The starting design was a nanobody that lay across the strands and adjoining loops of a WD40 repeat domain-containing protein from a Candidatus Poseidoniales archaeon. All structures and binding effects described here were computed, not measured.

Target sequence: MVSVAISTDGEYIAAGSRDQKIYLFNKNSSTPLWNYFTGRLVWTVSISADGEYIAAGSYDDKVYLFGKDSSTPLWSYTTGSDVISVAISANG

Starting nanobody, numbered sequentially rather than by an antibody scheme: QVQLQESGGGLVQPGGSLRLSCAASGRTFSDSAYSWFRQAPGKEREFVAVAFFKYGVTFYADSVQGRFTVSRDDAKNTVYLQMNSLKPEDTAVYYCAIMRRLPSGGDETYWGQGTQVTVSA

Here is the predicted structure of the unmutated complex.
């Protein structure tokens, strides 16, 4: 596990892992709500304060955005090798 | 095609504030992401912030969280970066970018030319 982020209410935990996956957990279970395989190391994850959105950075040169209810990214885009870290602030 | 123009950079003392503007001309899309990056001399370009206005969520680099805020003026097609509590480590050329998803499932990024921010006593 490389990066962990917890929603402000403590209900959701996002994790980036050496197994090249992005995970989302509910606080009450060791079984992930979902996971997503990026194919490269996930070096950072963040979760919005309300727990509705998860962002992650991977060495596949992409940044990902997820909603809490699906492992299908709402958005992914290539930033090149310049992406170093992502932290989330909720505005919603 | 989208063209981006940053402005608002300058010299400021530590602890000071600046507001950068990123004015977009040409066609933009409601589901585009708007971002800020910076590059200090001799360093790689680093992520600062990204806003997904469609979803009402903004992400910040750990180094700027709590000090920087992204906002948008839809009427002016302009995105802002409000930088407060500036530190010498924030000295860099700041770039805005618009990222859009292509219909083919890929993505495309448009970059501005950059604006210099210098934080020094």

CDR2 supplied a largely aromatic surface. Its F52 rested against target L65, W75 and Y77, Y55 against target Y53, L65, L74 and W75, and F59 against target A55, L65, V86 and I88. From CDR3, R101 hydrogen-bonded to the backbone of target L74. Each candidate carried mutations in the best binder so far, called the template.

According to the prediction, the F52->Y/T58->V/D107->V candidate bound about as well as the starting template. The pose shifted, Y52 lost target Y77, V107 moved from that ring to target W75, and V58 formed a backbone hydrogen bond with target A87. Gains and losses may have cancelled, and the template was kept.

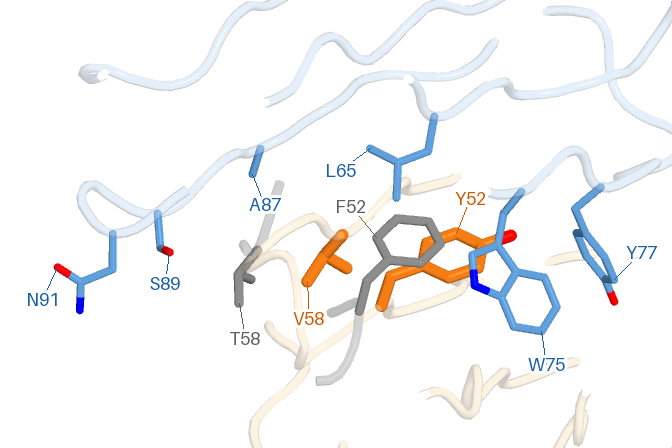
F52->Y/T58->V near target L65, W75, Y77 and A87, with old side chains gray, new ones orange and target residues blue. In every panel, a dashed line is a polar contact in that particular model; the text goes by what most predictions agree on, which may be fewer bonds.

When R101->I/T109->S was applied, predicted binding went down, and no reliable pose emerged. Isoleucine cannot replace arginine's side-chain hydrogen bond to target L74, a plausible cause since T109 had only grazed target T78, though the mutations were not separated.

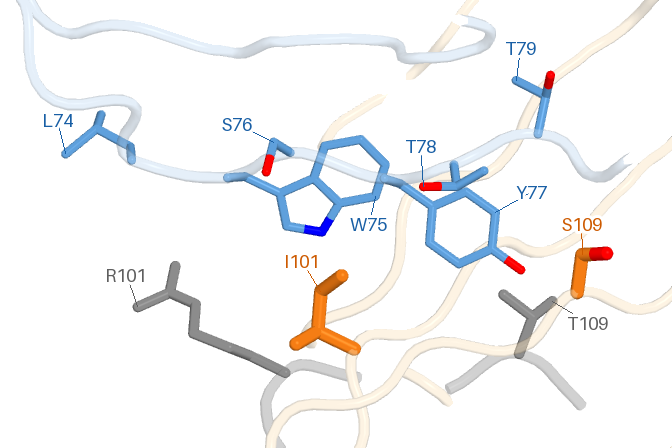
R101->I/T109->S beside target residues L74 to T79.

In the Y55->S candidate, modelled binding was far weaker than in the template. The binder could not be placed with confidence. Serine was probably too small to cover the hydrophobic patch of target Y53, L65, L74 and W75.

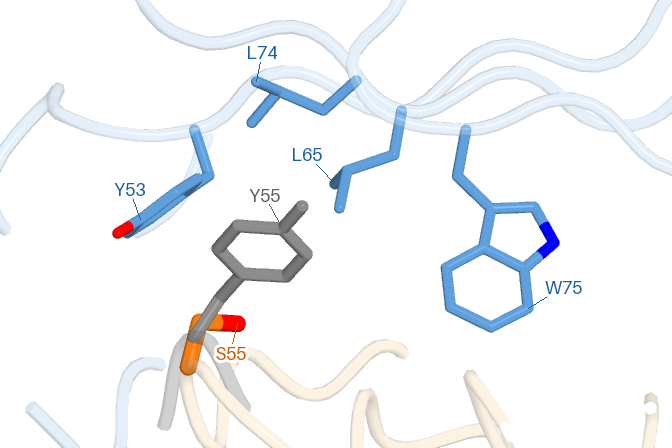
Y55->S laid onto the template's pose, with target Y53, L65, L74 and W75.

Introducing D31->S/Y55->N/F59->K sharply lowered predicted binding and left the pose uncertain. D31 had scarcely reached target W75, but Y55 and F59 had both covered nonpolar surface, for which an amide and a charged amine were presumably poor substitutes.

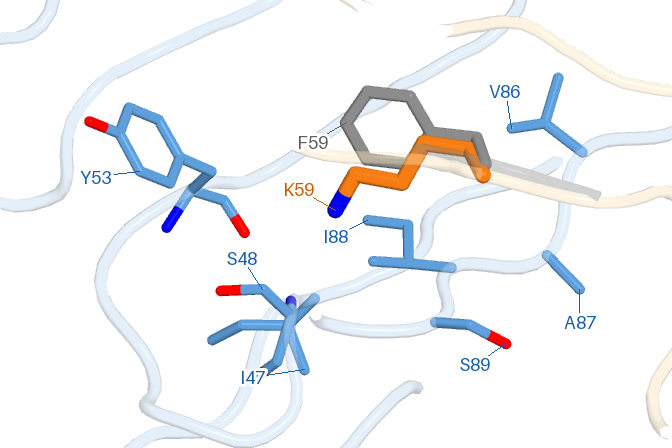
F59->K laid onto the template's pose, near target Y53, V86 and I88.

The F59->V candidate was predicted to bind better than the template, and replaced it. Valine kept target V86, gave up A55, L65 and I88, and reached V63. As the pose shifted, binder S35 gained a hydrogen bond to target Y77, and binder D62 met target S85. A smaller hydrophobic group apparently let the surfaces settle together differently.

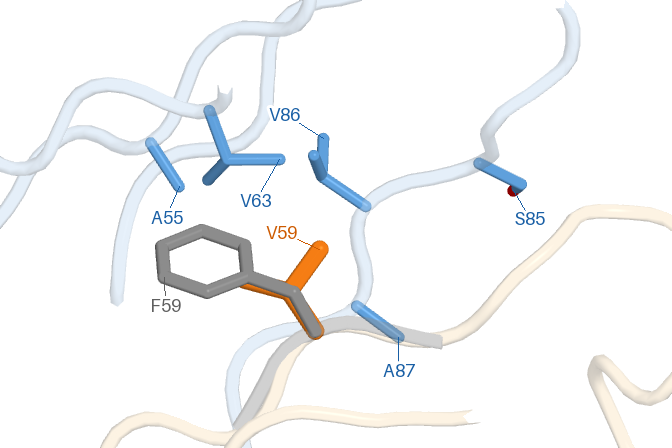
F59->V near target A55, V63 and V86, with the old binder laid onto the new pose.

With Y55->F/R101->Y applied to this new template, expected binding fell steeply. No dependable pose remained. Position 55, previously against target Y53 and L74, lost its hydroxyl, while position 101 lost the group that bonded to the target L74 backbone. Either loss could have been responsible.

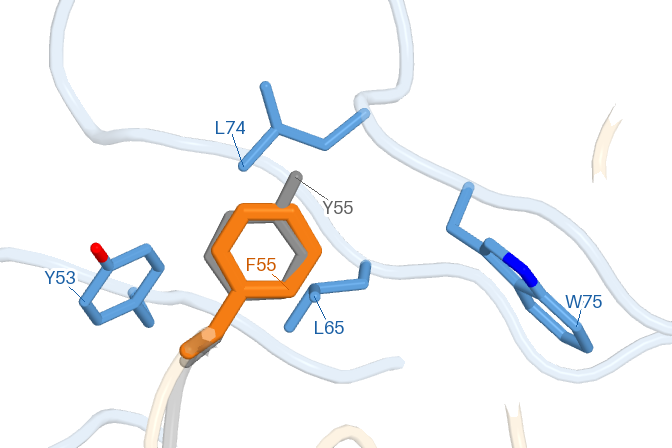
Y55->F among target Y53, L65, L74 and W75.

In the A33->E/T58->W candidate, the computed association was weaker. W58 made a backbone hydrogen bond with target S89 and lay against A90, N91 and G92, yet binder positions 33 and 50 both lost target Y77. The new contacts may not have repaid the cost of placing a carboxylate against target W75.

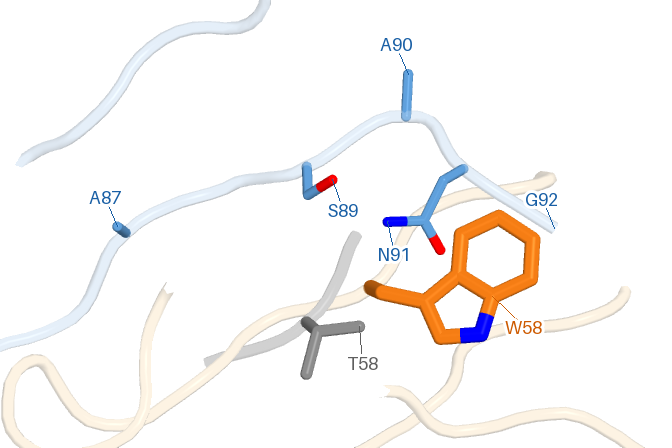
T58->W beside target A87 and S89 to G92.

Introducing V50->Q/Y55->I greatly reduced predicted binding, with no trustworthy pose. Glutamine put a polar group where valine had touched target Y77, and isoleucine, although hydrophobic, lacked tyrosine's flat ring and hydroxyl. Both could have spoiled the fit.

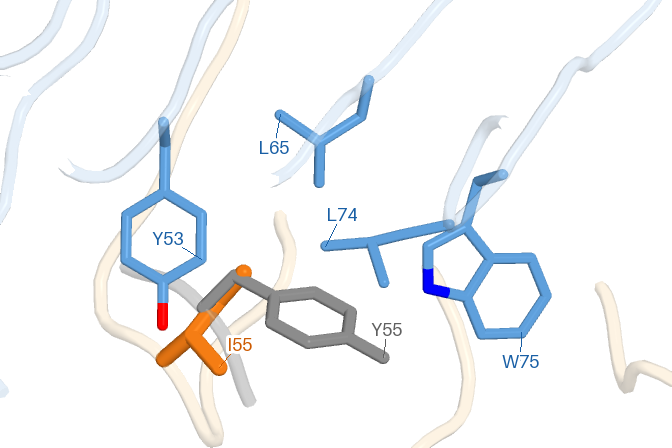
Y55->I with target Y53, L65, L74 and W75.

By the prediction, the F52->V candidate bound less well than the template. Valine still touched target W75 but no longer reached L65, and binder A33, S35 and V50 all lost target Y77. The phenyl ring thus seemed to support its neighbours' contacts as well as its own.

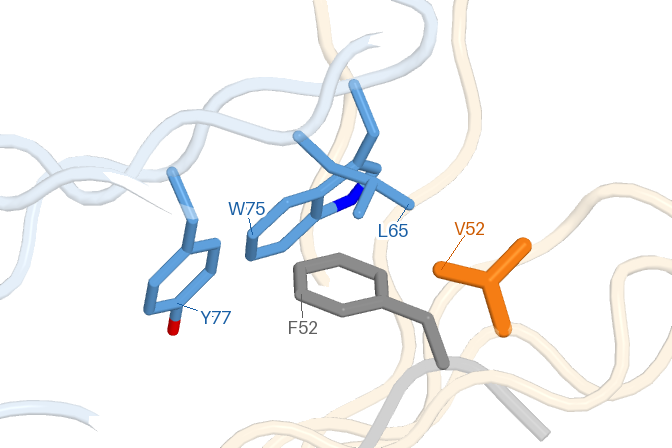
F52->V beside target L65, W75 and Y77.

When R101->K was applied, computed binding stayed about level, and the template was retained. Lysine reproduced both the hydrogen bond to the target L74 backbone and the contact with W75, suggesting that another long donor could do arginine's work.

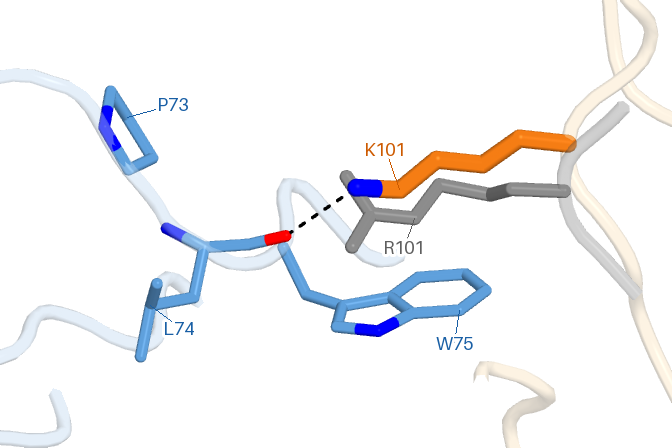
R101->K near target P73, L74 and W75.

In the S32->A/V50->L/T58->M candidate, predicted binding was stronger, and all three mutations passed into the template. The longer L50 spanned target V63 and Y77, while position 32 remained marginal. Backbone hydrogen bonds formed from binder M58 to target A87, binder G56 to target S89 and binder D62 to target V83. Fuller packing and main-chain pairing may both have helped, but no mutation could be credited alone.

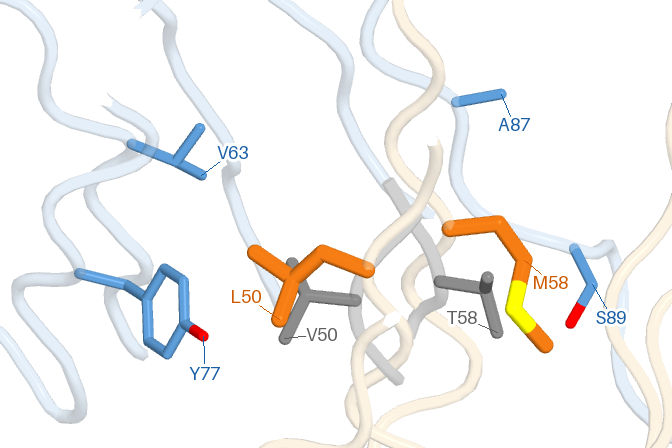
V50->L/T58->M with target V63, Y77, A87 and S89.

Introducing F52->E/R101->L lowered modelled binding. E52 lost target L65, and L101 touched target W75 and Y77 but made no bond to L74. The hydrogen bonds from binder D31 and S35 to those two rings also vanished. A charge at a hydrophobic site and a missing donor were both plausible penalties.

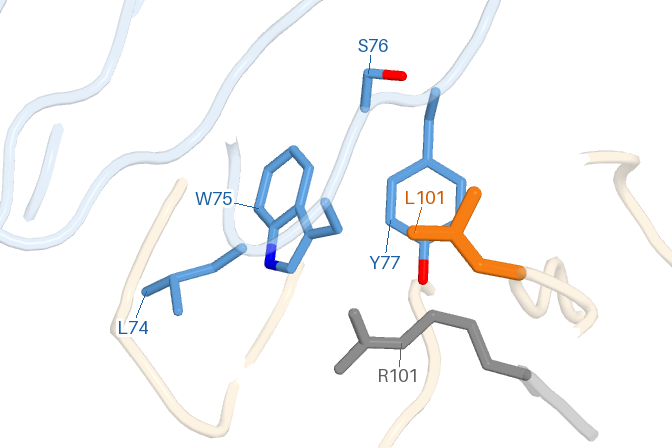
R101->L beside target L74 to Y77.

The D31->N/S35->T/F52->S candidate was predicted to bind far worse than the template. N31 lost the hydrogen bond to target W75, and T35 the one to target Y77. S52 bonded to target W75 but left L65, while binder R101 switched from the backbone of target L74 to S76. The new polar contacts apparently could not replace the old arrangement.

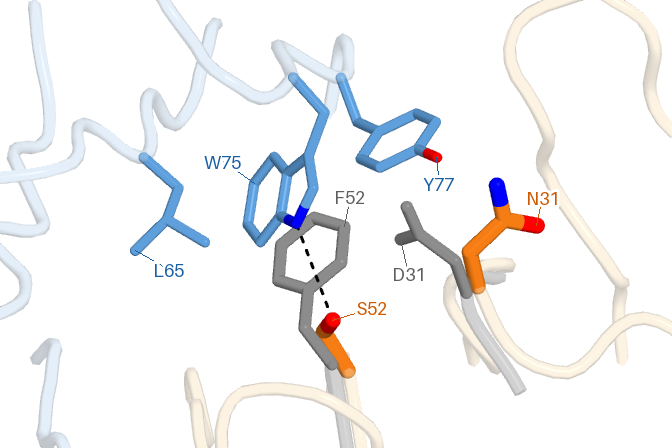
D31->N/F52->S near target L65, W75 and Y77.

With Y55->M/R101->L applied, expected binding dropped sharply and the pose became uncertain. A flexible chain replaced the ring that had covered target Y53, L65 and L74, and leucine removed the donor to the target L74 backbone, probably weakening adjacent anchors at once.

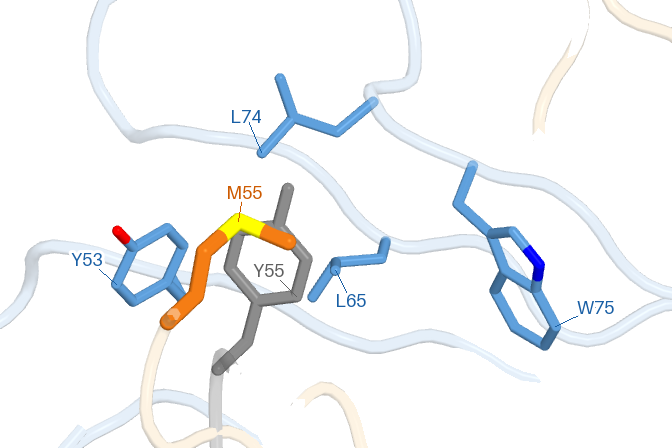
Y55->M among target Y53, L65, L74 and W75.

In the M99->K/R101->H candidate, computed binding was stronger, and it became the template. K99 lay against target W75 and Y77 as methionine had, and H101 preserved arginine's contacts with target L74 and W75. Binder V57 moved from target L65 to A55, and binder D62 lost a hydrogen bond to target S85. Lysine can interact favorably with aromatic rings, but the contacts did not clearly explain the gain.

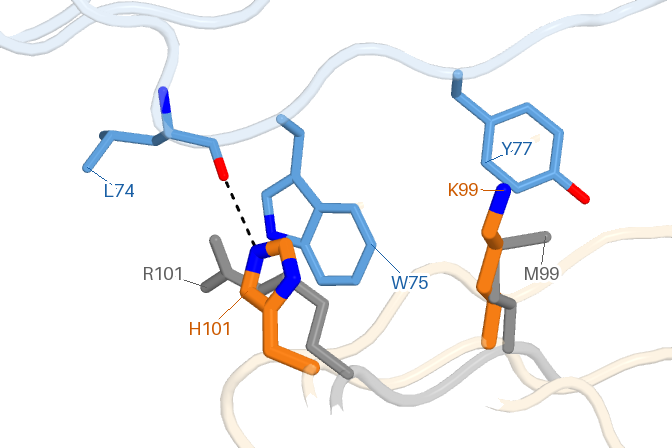
M99->K/R101->H with target L74, W75 and Y77.

Introducing L50->V/K54->L/H101->R lowered predicted binding. V50 no longer reached target V63, the pose shifted, and binder G56 and M58 lost their backbone bonds to target S89 and A87. Position 54 made no lasting contact and position 101 kept its partners, so shortening residue 50 was the likeliest cause, although it was not isolated.

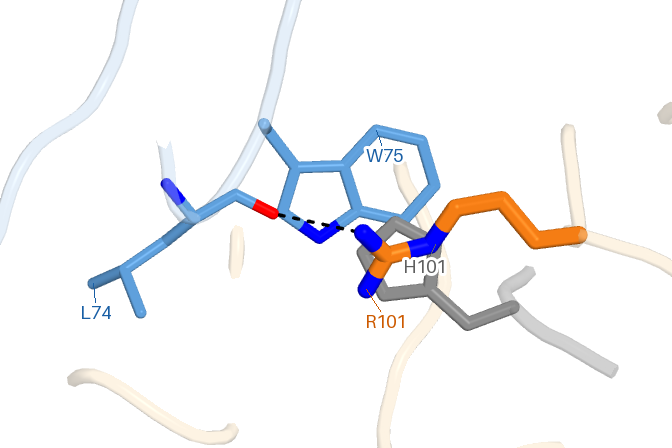
H101->R beside target L74 and W75.

The best design carried S32->A/V50->L/T58->M/F59->V/M99->K/R101->H. It was predicted to bind far better than the start, with moderate confidence in the modelled interface.

Final sequence: QVQLQESGGGLVQPGGSLRLSCAASGRTFSDAAYSWFRQAPGKEREFVALAFFKYGVMVYADSVQGRFTVSRDDAKNTVYLQMNSLKPEDTAVYYCAIKRHLPSGGDETYWGQGTQVTVSA

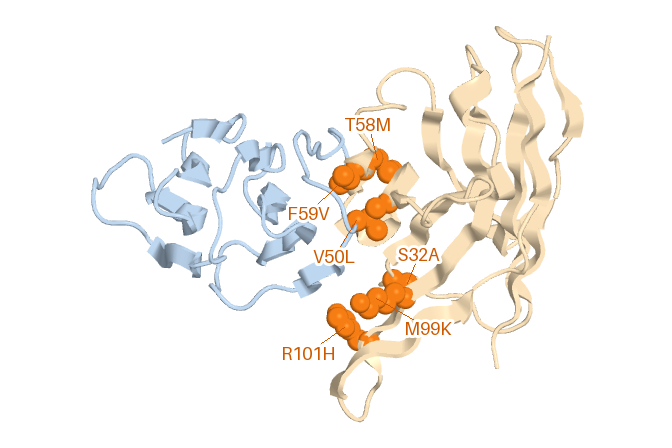
The final complex, with the target pale blue, the binder pale orange and side chains that differ from the start as orange spheres.

The predictions favored a binder that covered target Y53, L65, L74 and W75 with the aromatic rings of F52 and Y55. Beside target V63 they favored aliphatic side chains, valine at binder position 59 and probably leucine at 50, accompanied by backbone pairing with target A87 and S89. Around target W75 and Y77, the best arrangement had a small A33, hydrogen bonds from D31 and S35, and lysine at 99. Binder position 101 appeared to need a donor for the target L74 backbone, whether arginine, lysine or histidine.

The clearest change to avoid was replacing binder Y55: every candidate that did so fared far worse in prediction, although only serine was tried alone. Nonaromatic residues at 52 were also disfavored, as were isoleucine, leucine and tyrosine at 101, with the caution that those three appeared only alongside other mutations.